Mutating a minibinder against a DUF4279 domain-containing protein

The starting design was a 75-residue minibinder, modelled against the edge of a strand in a DUF4279 domain-containing protein.

Target: MYPYDYRISLVVQHPVCSSADIAARLGLERGFFRDVGTDLLDGDGHLIRVHGFTRVSFELAAGKDGWLMDAWPQVVEILQARLGVIQALNQEGAEIGLRIAVFGKQAWAGFVLDDALVKLMADLRLGFHVETYFPDPPADPGTDDDA

Starting design: GFKIVYYVFPLPGGSILVLALLLPEKFSPEVLEKVEKILQKIRNLLSKNPKFTKEVREEVVKYLDEINKILKKAQ

Co-folded model of the target and the binder:
């Protein structure tokens, strides 16, 4: 695999718990969060909606000029220390998953999900979401956007 | 035009290799066949290796370099 930059986050969506309660239960520091029952306002302060669920992220690992596979032991350790909390959150109706960002530096990027991670994700019913970003290719002259 | 194409390769030990490739949206059947043959070599390599070791990684990188050469020649 060619090296790349990456970020790995645990994302929890919960129908009733606040992000602060989720963070305290997990023993992790929050990243981005929105709490259920709080207002979403536009730029003028007008109510757009009330958030129907909490969404909170927790950064588990990040790297520069490296590989996701080198981070998996750390991710597995963090999750294994928190099996009971994650299972309880699932029983409460939370949707929990791993969110992965890969910033490729070549025309391709590769990563391996370790067998321990795959089994753990299945056991905890974790979602898996990957966003891969590549450098912009050269403009494609004569490409018909309608094709 | 380019698109991101994901290829997924399970290993016997339960690991999974994911390759995200930035491919032209259209390429000739000949180029596609060459790329797919190399992807099959990757699949065959991984089928014989339960774990994704440093040595297996280095071999996969060699195959990816072959794919890159094929795609550059097709430009």
């Amino acid at each position: 695999m060619y090296p790349y930059d990456y970020r790995i986050s645990l994302v929890v969506q919960h129908p009733v718990c606040s992000s602060a309660d989720i963070a305290a239960r997990l023993g992790l520091e929050r990243g981005f969060f929105r709490d259920v029952g709080t207002d979403l306002l536009d730029g003028d302060g007008h109510l757009i909606r009330v958030h129907g669920f909490t969404r909170v992220s927790f950064e588990l690992a990040a790297g520069k000029d490296g590989w996701l596979m080198d981070a998996w032991p750390q991710v597995v350790e963090i999750l294994q220390a928190r099996l009971g909390v994650i299972q309880a959150l699932n029983q409460e109706g939370a949707e929990i998953g791993l969110r992965i960002a890969v910033f490729g530096k070549q025309a391709w990027a590769g990563f391996v999900l370790d067998d321990a991670l795959v089994k753990l994700m299945a056991d905890l019913r974790l979602g898996f979401h990957v966003e891969t970003y590549f450098p912009d290719p050269p403009a494609d002259p004569g490409t018909d956007d309608d094709a | 035009g380019f698109k991101i194409v994901y290829y997924v390769f399970p290993l016997p030990g339960g690991s999974i290799l994911v390759l995200a490739l930035l491919l032209p949206e259209k390429f000739s059947p000949e180029v596609l066949e060459k790329v797919e043959k190399i992807l099959q070599k990757i699949r065959n390599l991984l089928s014989k290796n339960p774990k994704f070791t440093k040595e297996v990684r280095e071999e996969v990188v060699k195959y990816l370099d072959e794919i890159n050469k094929i795609l550059k020649k097709a430009q």

The binder's second strand paired with the target, with I16, V18, A20 and L22 making backbone hydrogen bonds to target L113, F111, A109 and A107, respectively. On the binder's first strand, F2, I4 and Y6 met target P137, F134 and T132. Its second helix lay against target M1, Y2 and W108.

All structures here were computed, and the effect of each mutation was inferred from the predicted interface rather than measured. Each candidate was built on the running best and compared with it, and mutations carried forward only where noted.

1. The first candidate was I4V+F52Q. Binder I4 had rested on target F134, and F52, in a loop, on target M1, M69 and V112. The pair was predicted to worsen binding. V4 still reached F134, but Q52 kept only V112, and binder L21 left target W108. A new salt bridge from binder R57 to target D70 did not make up the difference. A polar amide probably covered this greasy patch poorly, though I4V may have contributed.

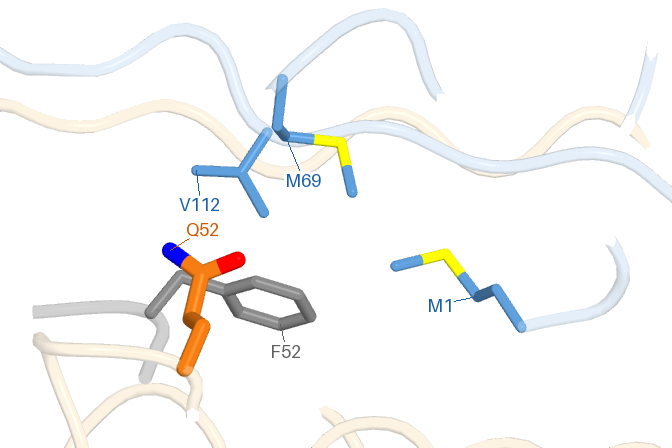
F52Q with target M1, M69 and V112, showing the old side chain in gray, the new one in orange and target residues in blue, as in the other close-ups. These views use one predicted model apiece and draw its polar contacts as dashes; the text follows the consensus of the predictions, so the two can differ.

2. I16V+L22I altered both ends of the pairing strand, where I16 had touched target V118 and L22 had touched target A107 and F134. With these mutations, the binder was expected to bind less tightly. The backbone bonds survived and I22 kept its partners, but V16 lost V118 and binder L17 lost target V112. Valine may have been too short, although neither mutation was tested alone.

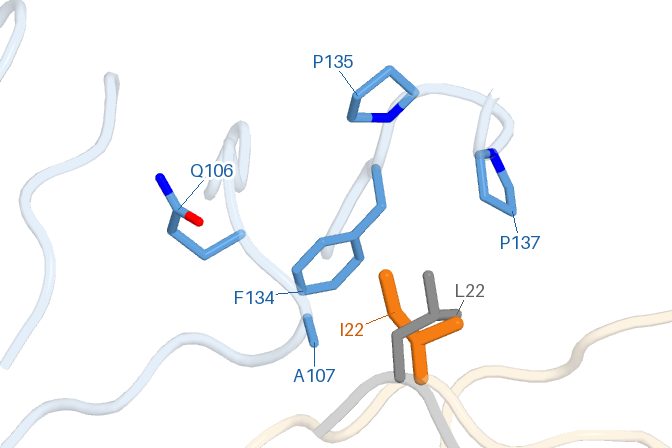
L22I with target Q106, A107, F134, P135 and P137.

3. V18L lengthened a mid-strand side chain that had lain against target F111. When it was put into the binder, predicted affinity fell. L18 kept both the backbone bond and the packing with F111, so the contacts did not explain the drop. Valine's greater preference for strands was one possible reason.

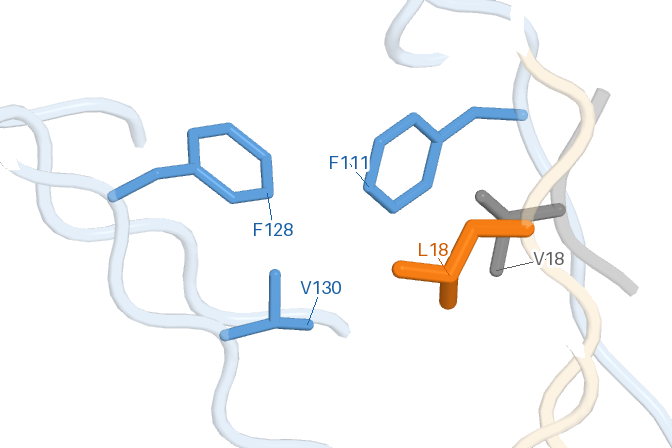
V18L with target F111, F128 and V130.

4. L64K placed a charge on the second helix, where leucine had leaned on target W108. In silico, it lowered affinity for the target. K64 reached target Y2 and Q106 as well as W108, and binder L19 and I42 also met W108, while L17 lost target V112. The added contacts brought no benefit, perhaps because a long, charged side chain was costly to accommodate between the chains.

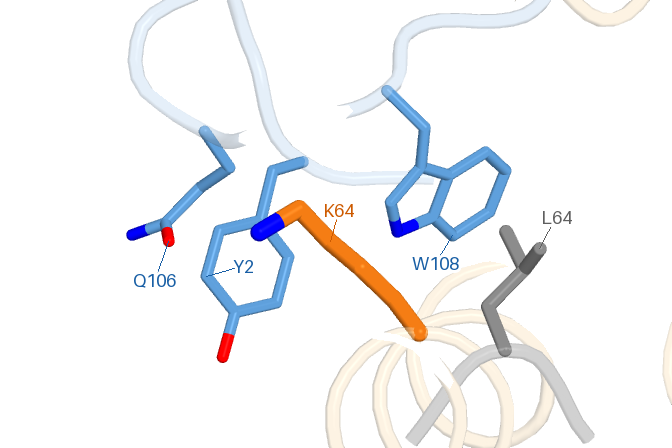
L64K with target Y2, Q106 and W108.

5. V61S+N68M changed the same helix, where V61 had contacted target M1 and Y2 and N68 had only grazed target W108. This combination tended to worsen predicted binding. Neither new residue held a steady contact, and the binder shifted. Its I38 and I42 now met W108, while the F52–M1, L64–W108 and D65–Y2 contacts from binder to target disappeared. Either mutation could have unseated the helix.

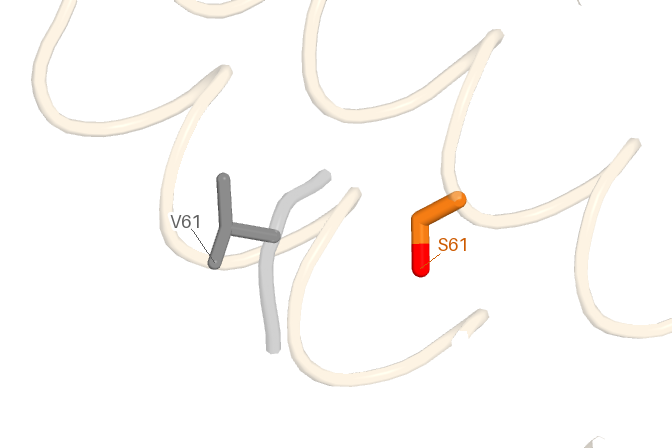
V61S, with the old binder overlaid on the new pose and no target residue near enough to draw.

6. L64I swapped the leucine against target W108 for its isomer. The binder was expected to bind about as tightly as before, and the running best stood. I64 still touched W108, although binder L21 no longer did. A nonpolar residue of equal size apparently did much the same job.

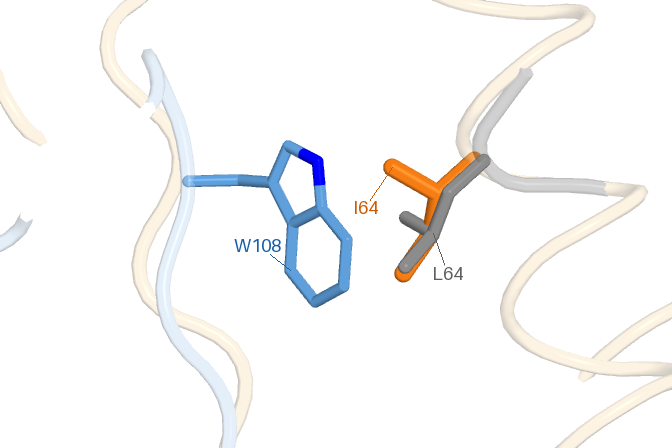
L64I with target W108, the old binder overlaid on the new pose.

7. N68L replaced the asparagine at the fringe of target W108 with a hydrophobic residue. With it in place, computed affinity fell. L68 found no stable partner, and the pose moved again: binder I38 and I42 met W108, F52 and V61 lost target M1, and L17 lost target V112. The resemblance to candidate 5 suggested that a greasy residue at 68 favored a different, poorer placement.

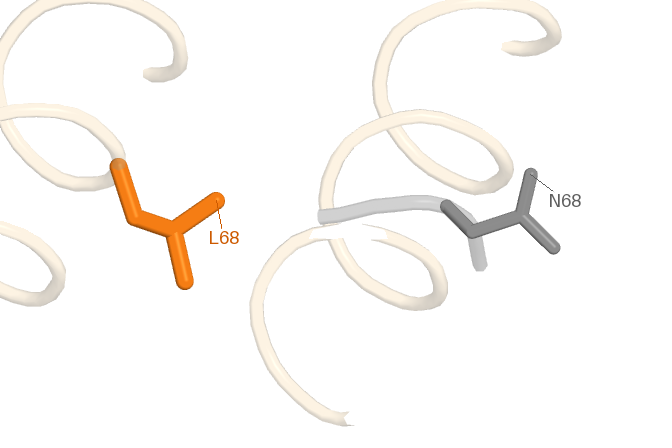
N68L, with the old binder overlaid on the new pose and no target residue near enough to draw.

8. G14V added a side chain at the start of the pairing strand, where glycine had brushed target D115 and V118. In silico, affinity dropped sharply. The binder could no longer be placed with confidence, so no new contacts could be read. Glycine may have been needed for the close approach, or for a backbone shape that valine adopts poorly.

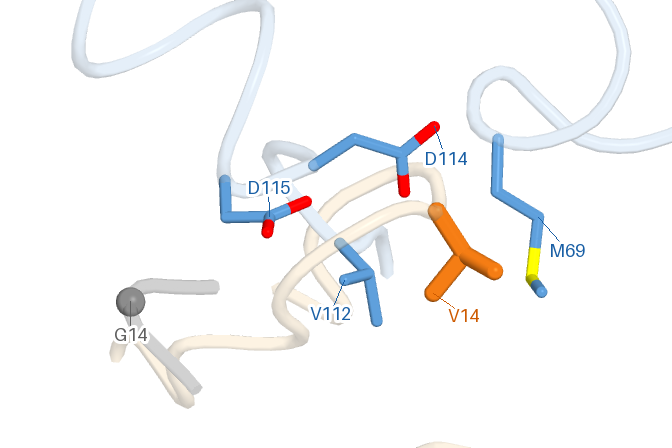
G14V overlaid on the earlier pose, with target M69, V112, D114 and D115.

9. Y6W+V18D changed the tyrosine that had hydrogen-bonded to target T132 and the valine against target F111. Together they were predicted to worsen binding greatly. W6 lay against target F111, V130 and T132 without the hydrogen bond, while D18 kept the backbone pairing and stayed against F111. A carboxylate held beside that nonpolar ring was a likely penalty, but tryptophan's bulk could also have mattered.

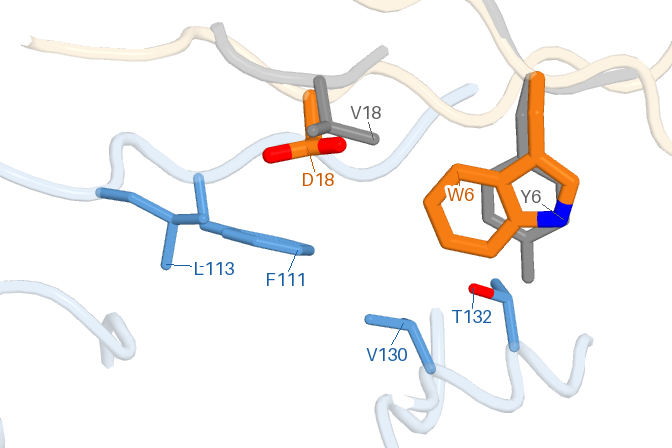
Y6W+V18D with target F111, L113, V130 and T132, the old binder overlaid on the new pose.

10. G13L+A20S altered a loop glycine that had skimmed target D115 and a strand alanine that had sat against target T132 and F134. With both, the binder was expected to bind about as tightly, so neither was kept. L13 remained at the margin of D115. S20 lost F134 but hydrogen-bonded to T132, while binder Y6 lost its own bond to that residue. One polar contact seemed to have been traded for another.

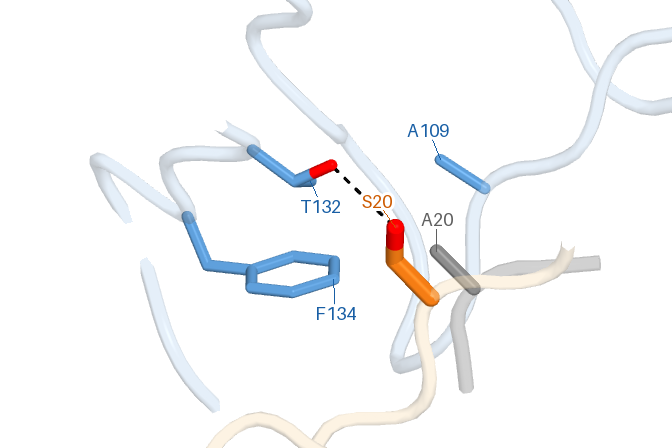
A20S with target A109, T132 and F134.

11. G13N put a small polar residue at that loop position bordering target D115. When it went into the binder, predicted affinity rose, and this candidate became the running best. N13 still only brushed D115, and binder V61 gained contact with target W108. These differences explained little. Asparagine is comfortable in turns and may have steadied the loop leading into the pairing strand.

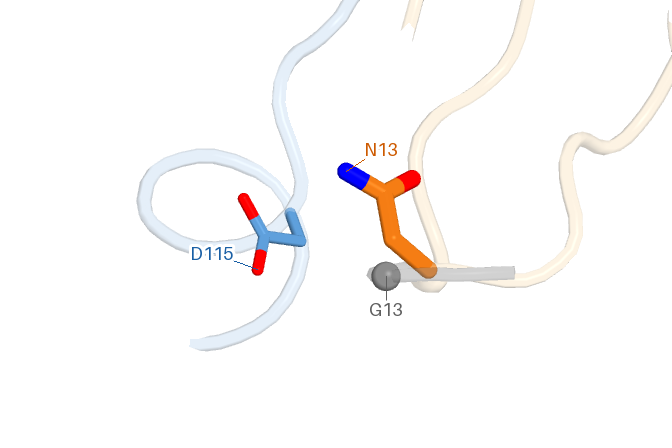
G13N with target D115.

12. Y6M+L46V came next. In the running best, Y6 had packed against target V130 and T132 and hydrogen-bonded to T132, including its backbone. L46, on the binder's first helix, had no consistent target contact. In silico, the pair left affinity about unchanged and was not kept. M6 retained the packing without the hydrogen bonds, and binder D65 lost its bond to target Y2. Covering V130 and T132 may therefore have been enough at position 6.

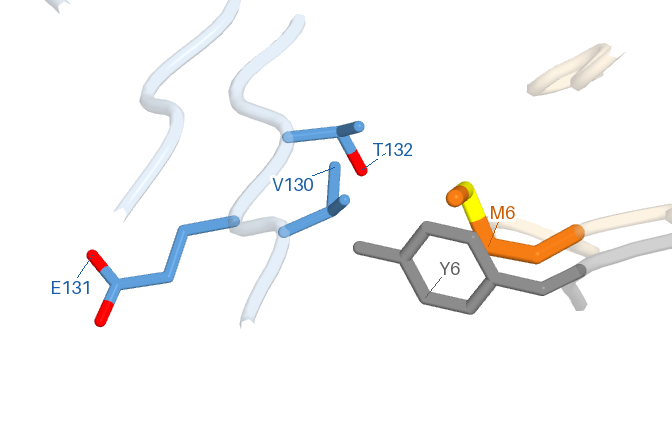
Y6M with target V130, E131 and T132.

13. G14L+L64V replaced the glycine near target D115 and V118 and shortened the leucine on target W108. The combination was predicted to worsen binding severely, and no reliable pose emerged. Since G14V alone had done the same, losing the glycine was the likelier cause, and little could be learned about V64.

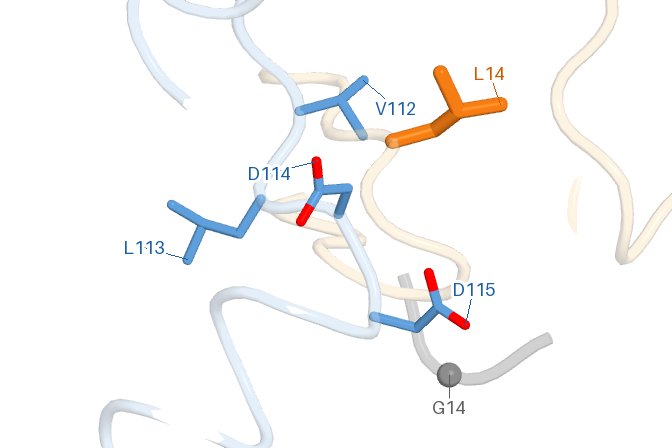
G14L overlaid on the earlier pose, with target V112, L113, D114 and D115.

14. Y6L changed only the tyrosine spanning target V130 and T132. With it, the binder was expected to bind less tightly. L6 made just a glancing contact with T132. Binder I4 gained that residue, but A20 lost it and V61 lost target W108. Leucine probably lacked the reach that tyrosine and methionine shared.

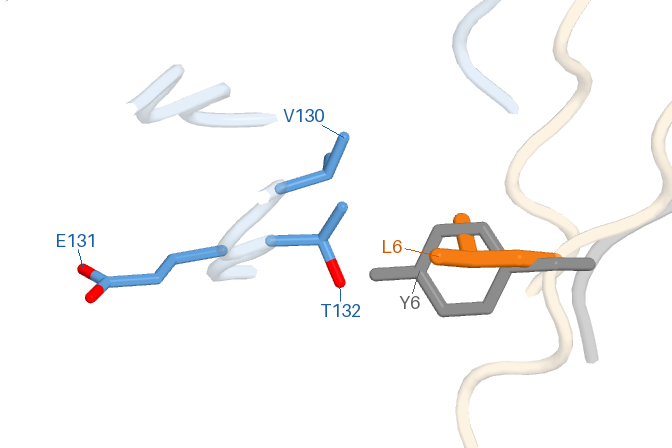
Y6L with target V130, E131 and T132.

15. R57E+K73A removed positive charge from the second helix. R57 had lain against target M1, while K73 had no lasting target contact. When the pair was put into the binder, predicted affinity rose, and both were carried into the new running best. E57 kept the packing and added a hydrogen bond to the backbone of M1. A73 stayed out of contact, and binder A20 lost target F134. Glutamate plausibly suited the target's amino terminus better than arginine, although a contribution from K73A could not be excluded.

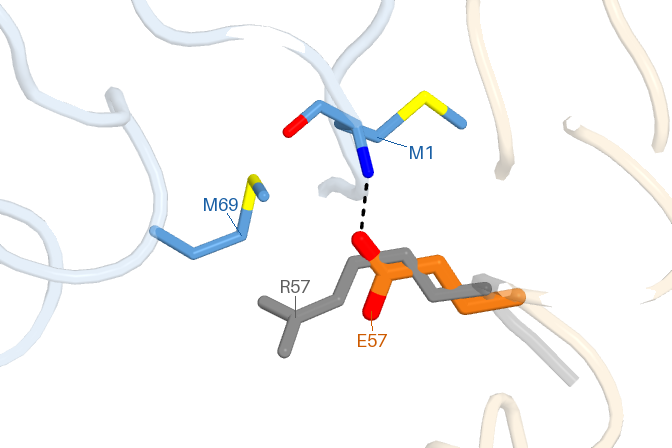
R57E with target M1 and M69.

16. L64A cut the leucine against target W108 back to a methyl group. In silico, it raised affinity, and the candidate became the running best. A64 still touched W108, binder L19 and N68 now packed against it, and binder D65 hydrogen-bonded to it. The smaller residue seemed to let its neighbors close around the tryptophan, which would fit the lack of gain from isoleucine or lysine.

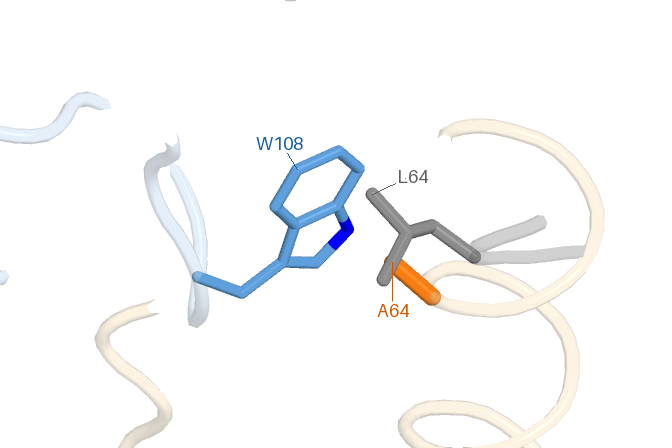
L64A with target W108.

17. L19K+L21F changed the strand leucines that had both rested on target W108. They were predicted to worsen binding greatly, leaving no dependable model of the complex. Lysine may have brought charge into a nonpolar cluster, or phenylalanine may have crowded it, and the two effects could not be separated.

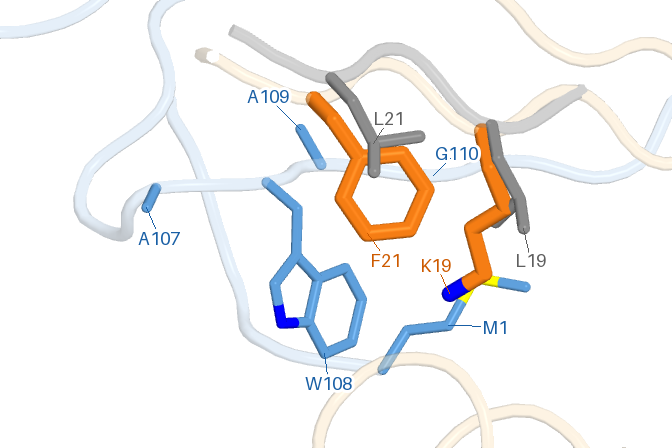
L19K+L21F with target M1, A107, W108, A109 and G110.

18. N13Y+L17K replaced the loop asparagine, which by now packed against target D115, and the strand leucine on target V112. With these, the binder was expected to bind far less tightly, and its position became uncertain. Leucine had been tolerated at 13 alongside A20S, so a charge against V112 looked the likelier problem, though tyrosine was never tested alone.

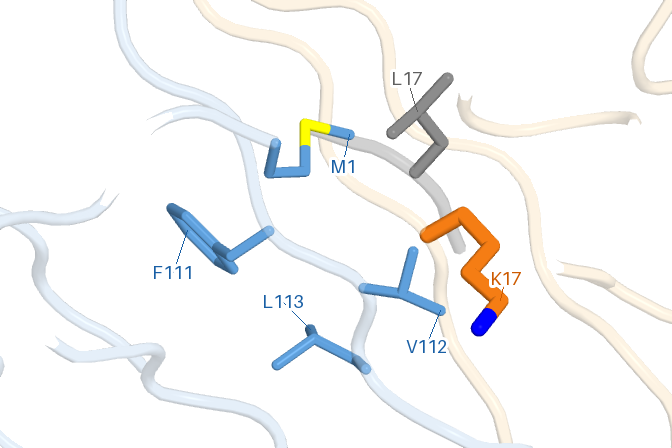
L17K overlaid on the earlier pose, with target M1, F111, V112 and L113.

19. Y6E+I16A changed the tyrosine over target V130 and T132 and the isoleucine against target V118. When both were introduced, computed affinity fell. E6 hydrogen-bonded to T132 but lost the packing, and A16 kept its backbone bond but lost V118. Binder L17 and N68 also lost target V112 and W108, respectively. New contacts from binder G1 and F2 around target A139 and D140 did not compensate. Lost nonpolar coverage at either site could have accounted for the result.

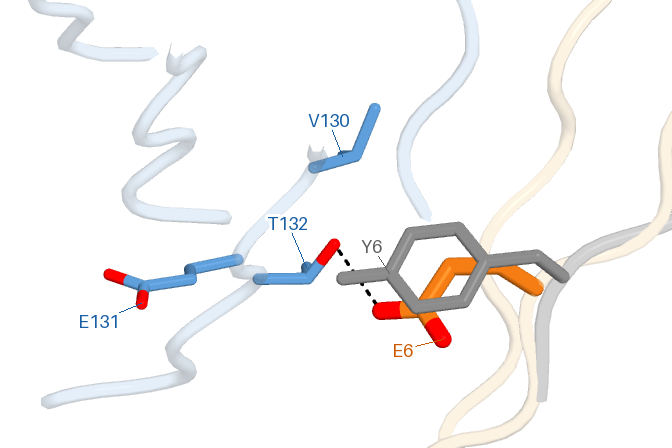
Y6E with target V130, E131 and T132.

The best design overall was candidate 16, carrying G13N+R57E+L64A+K73A. It was predicted to bind far better than the starting design, with a confidently modelled interface.

Final design: GFKIVYYVFPLPNGSILVLALLLPEKFSPEVLEKVEKILQKIRNLLSKNPKFTKEVEEEVVKYADEINKILKAAQ

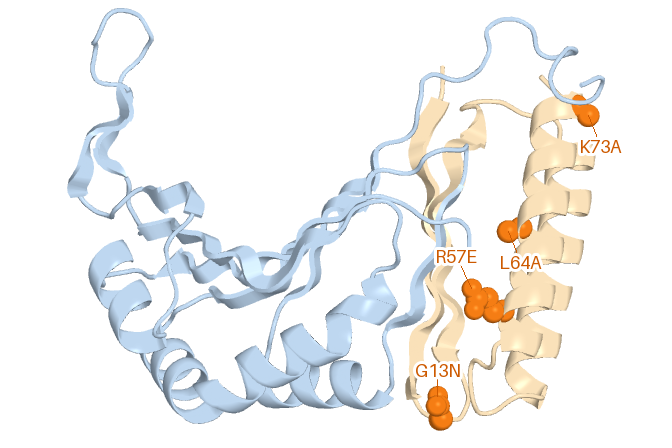
The final complex, with the target in pale blue, the binder in pale orange and the side chains that differ from the start as orange spheres.

For this target, the predictions favored a binder strand paired with target A107 through L113 and lined with nonpolar side chains: I16 toward target V118, L17 on V112, V18 on F111, L19 and L21 on W108, and L22 on A107 and F134. Leading into that strand, they favored asparagine at binder position 13 and glycine at 14. Position 6 appeared to need enough reach to cover target V130 and T132, as tyrosine or methionine did, with binder I4 and F2 continuing the contact over target F134 and P137.

On the helix, the predictions favored a small alanine at 64 against target W108, surrounded by V61 and the polar D65 and N68. Near target M1, they favored keeping binder F52 and placing glutamate at 57, though each was changed only as part of a pair. They disfavored larger residues at 14, leucine at 6, 18 or 68, and lysine at 64. Candidates that shortened position 16 or put a charge at 17, 18 or 19 were also predicted to bind worse, although each carried a second mutation.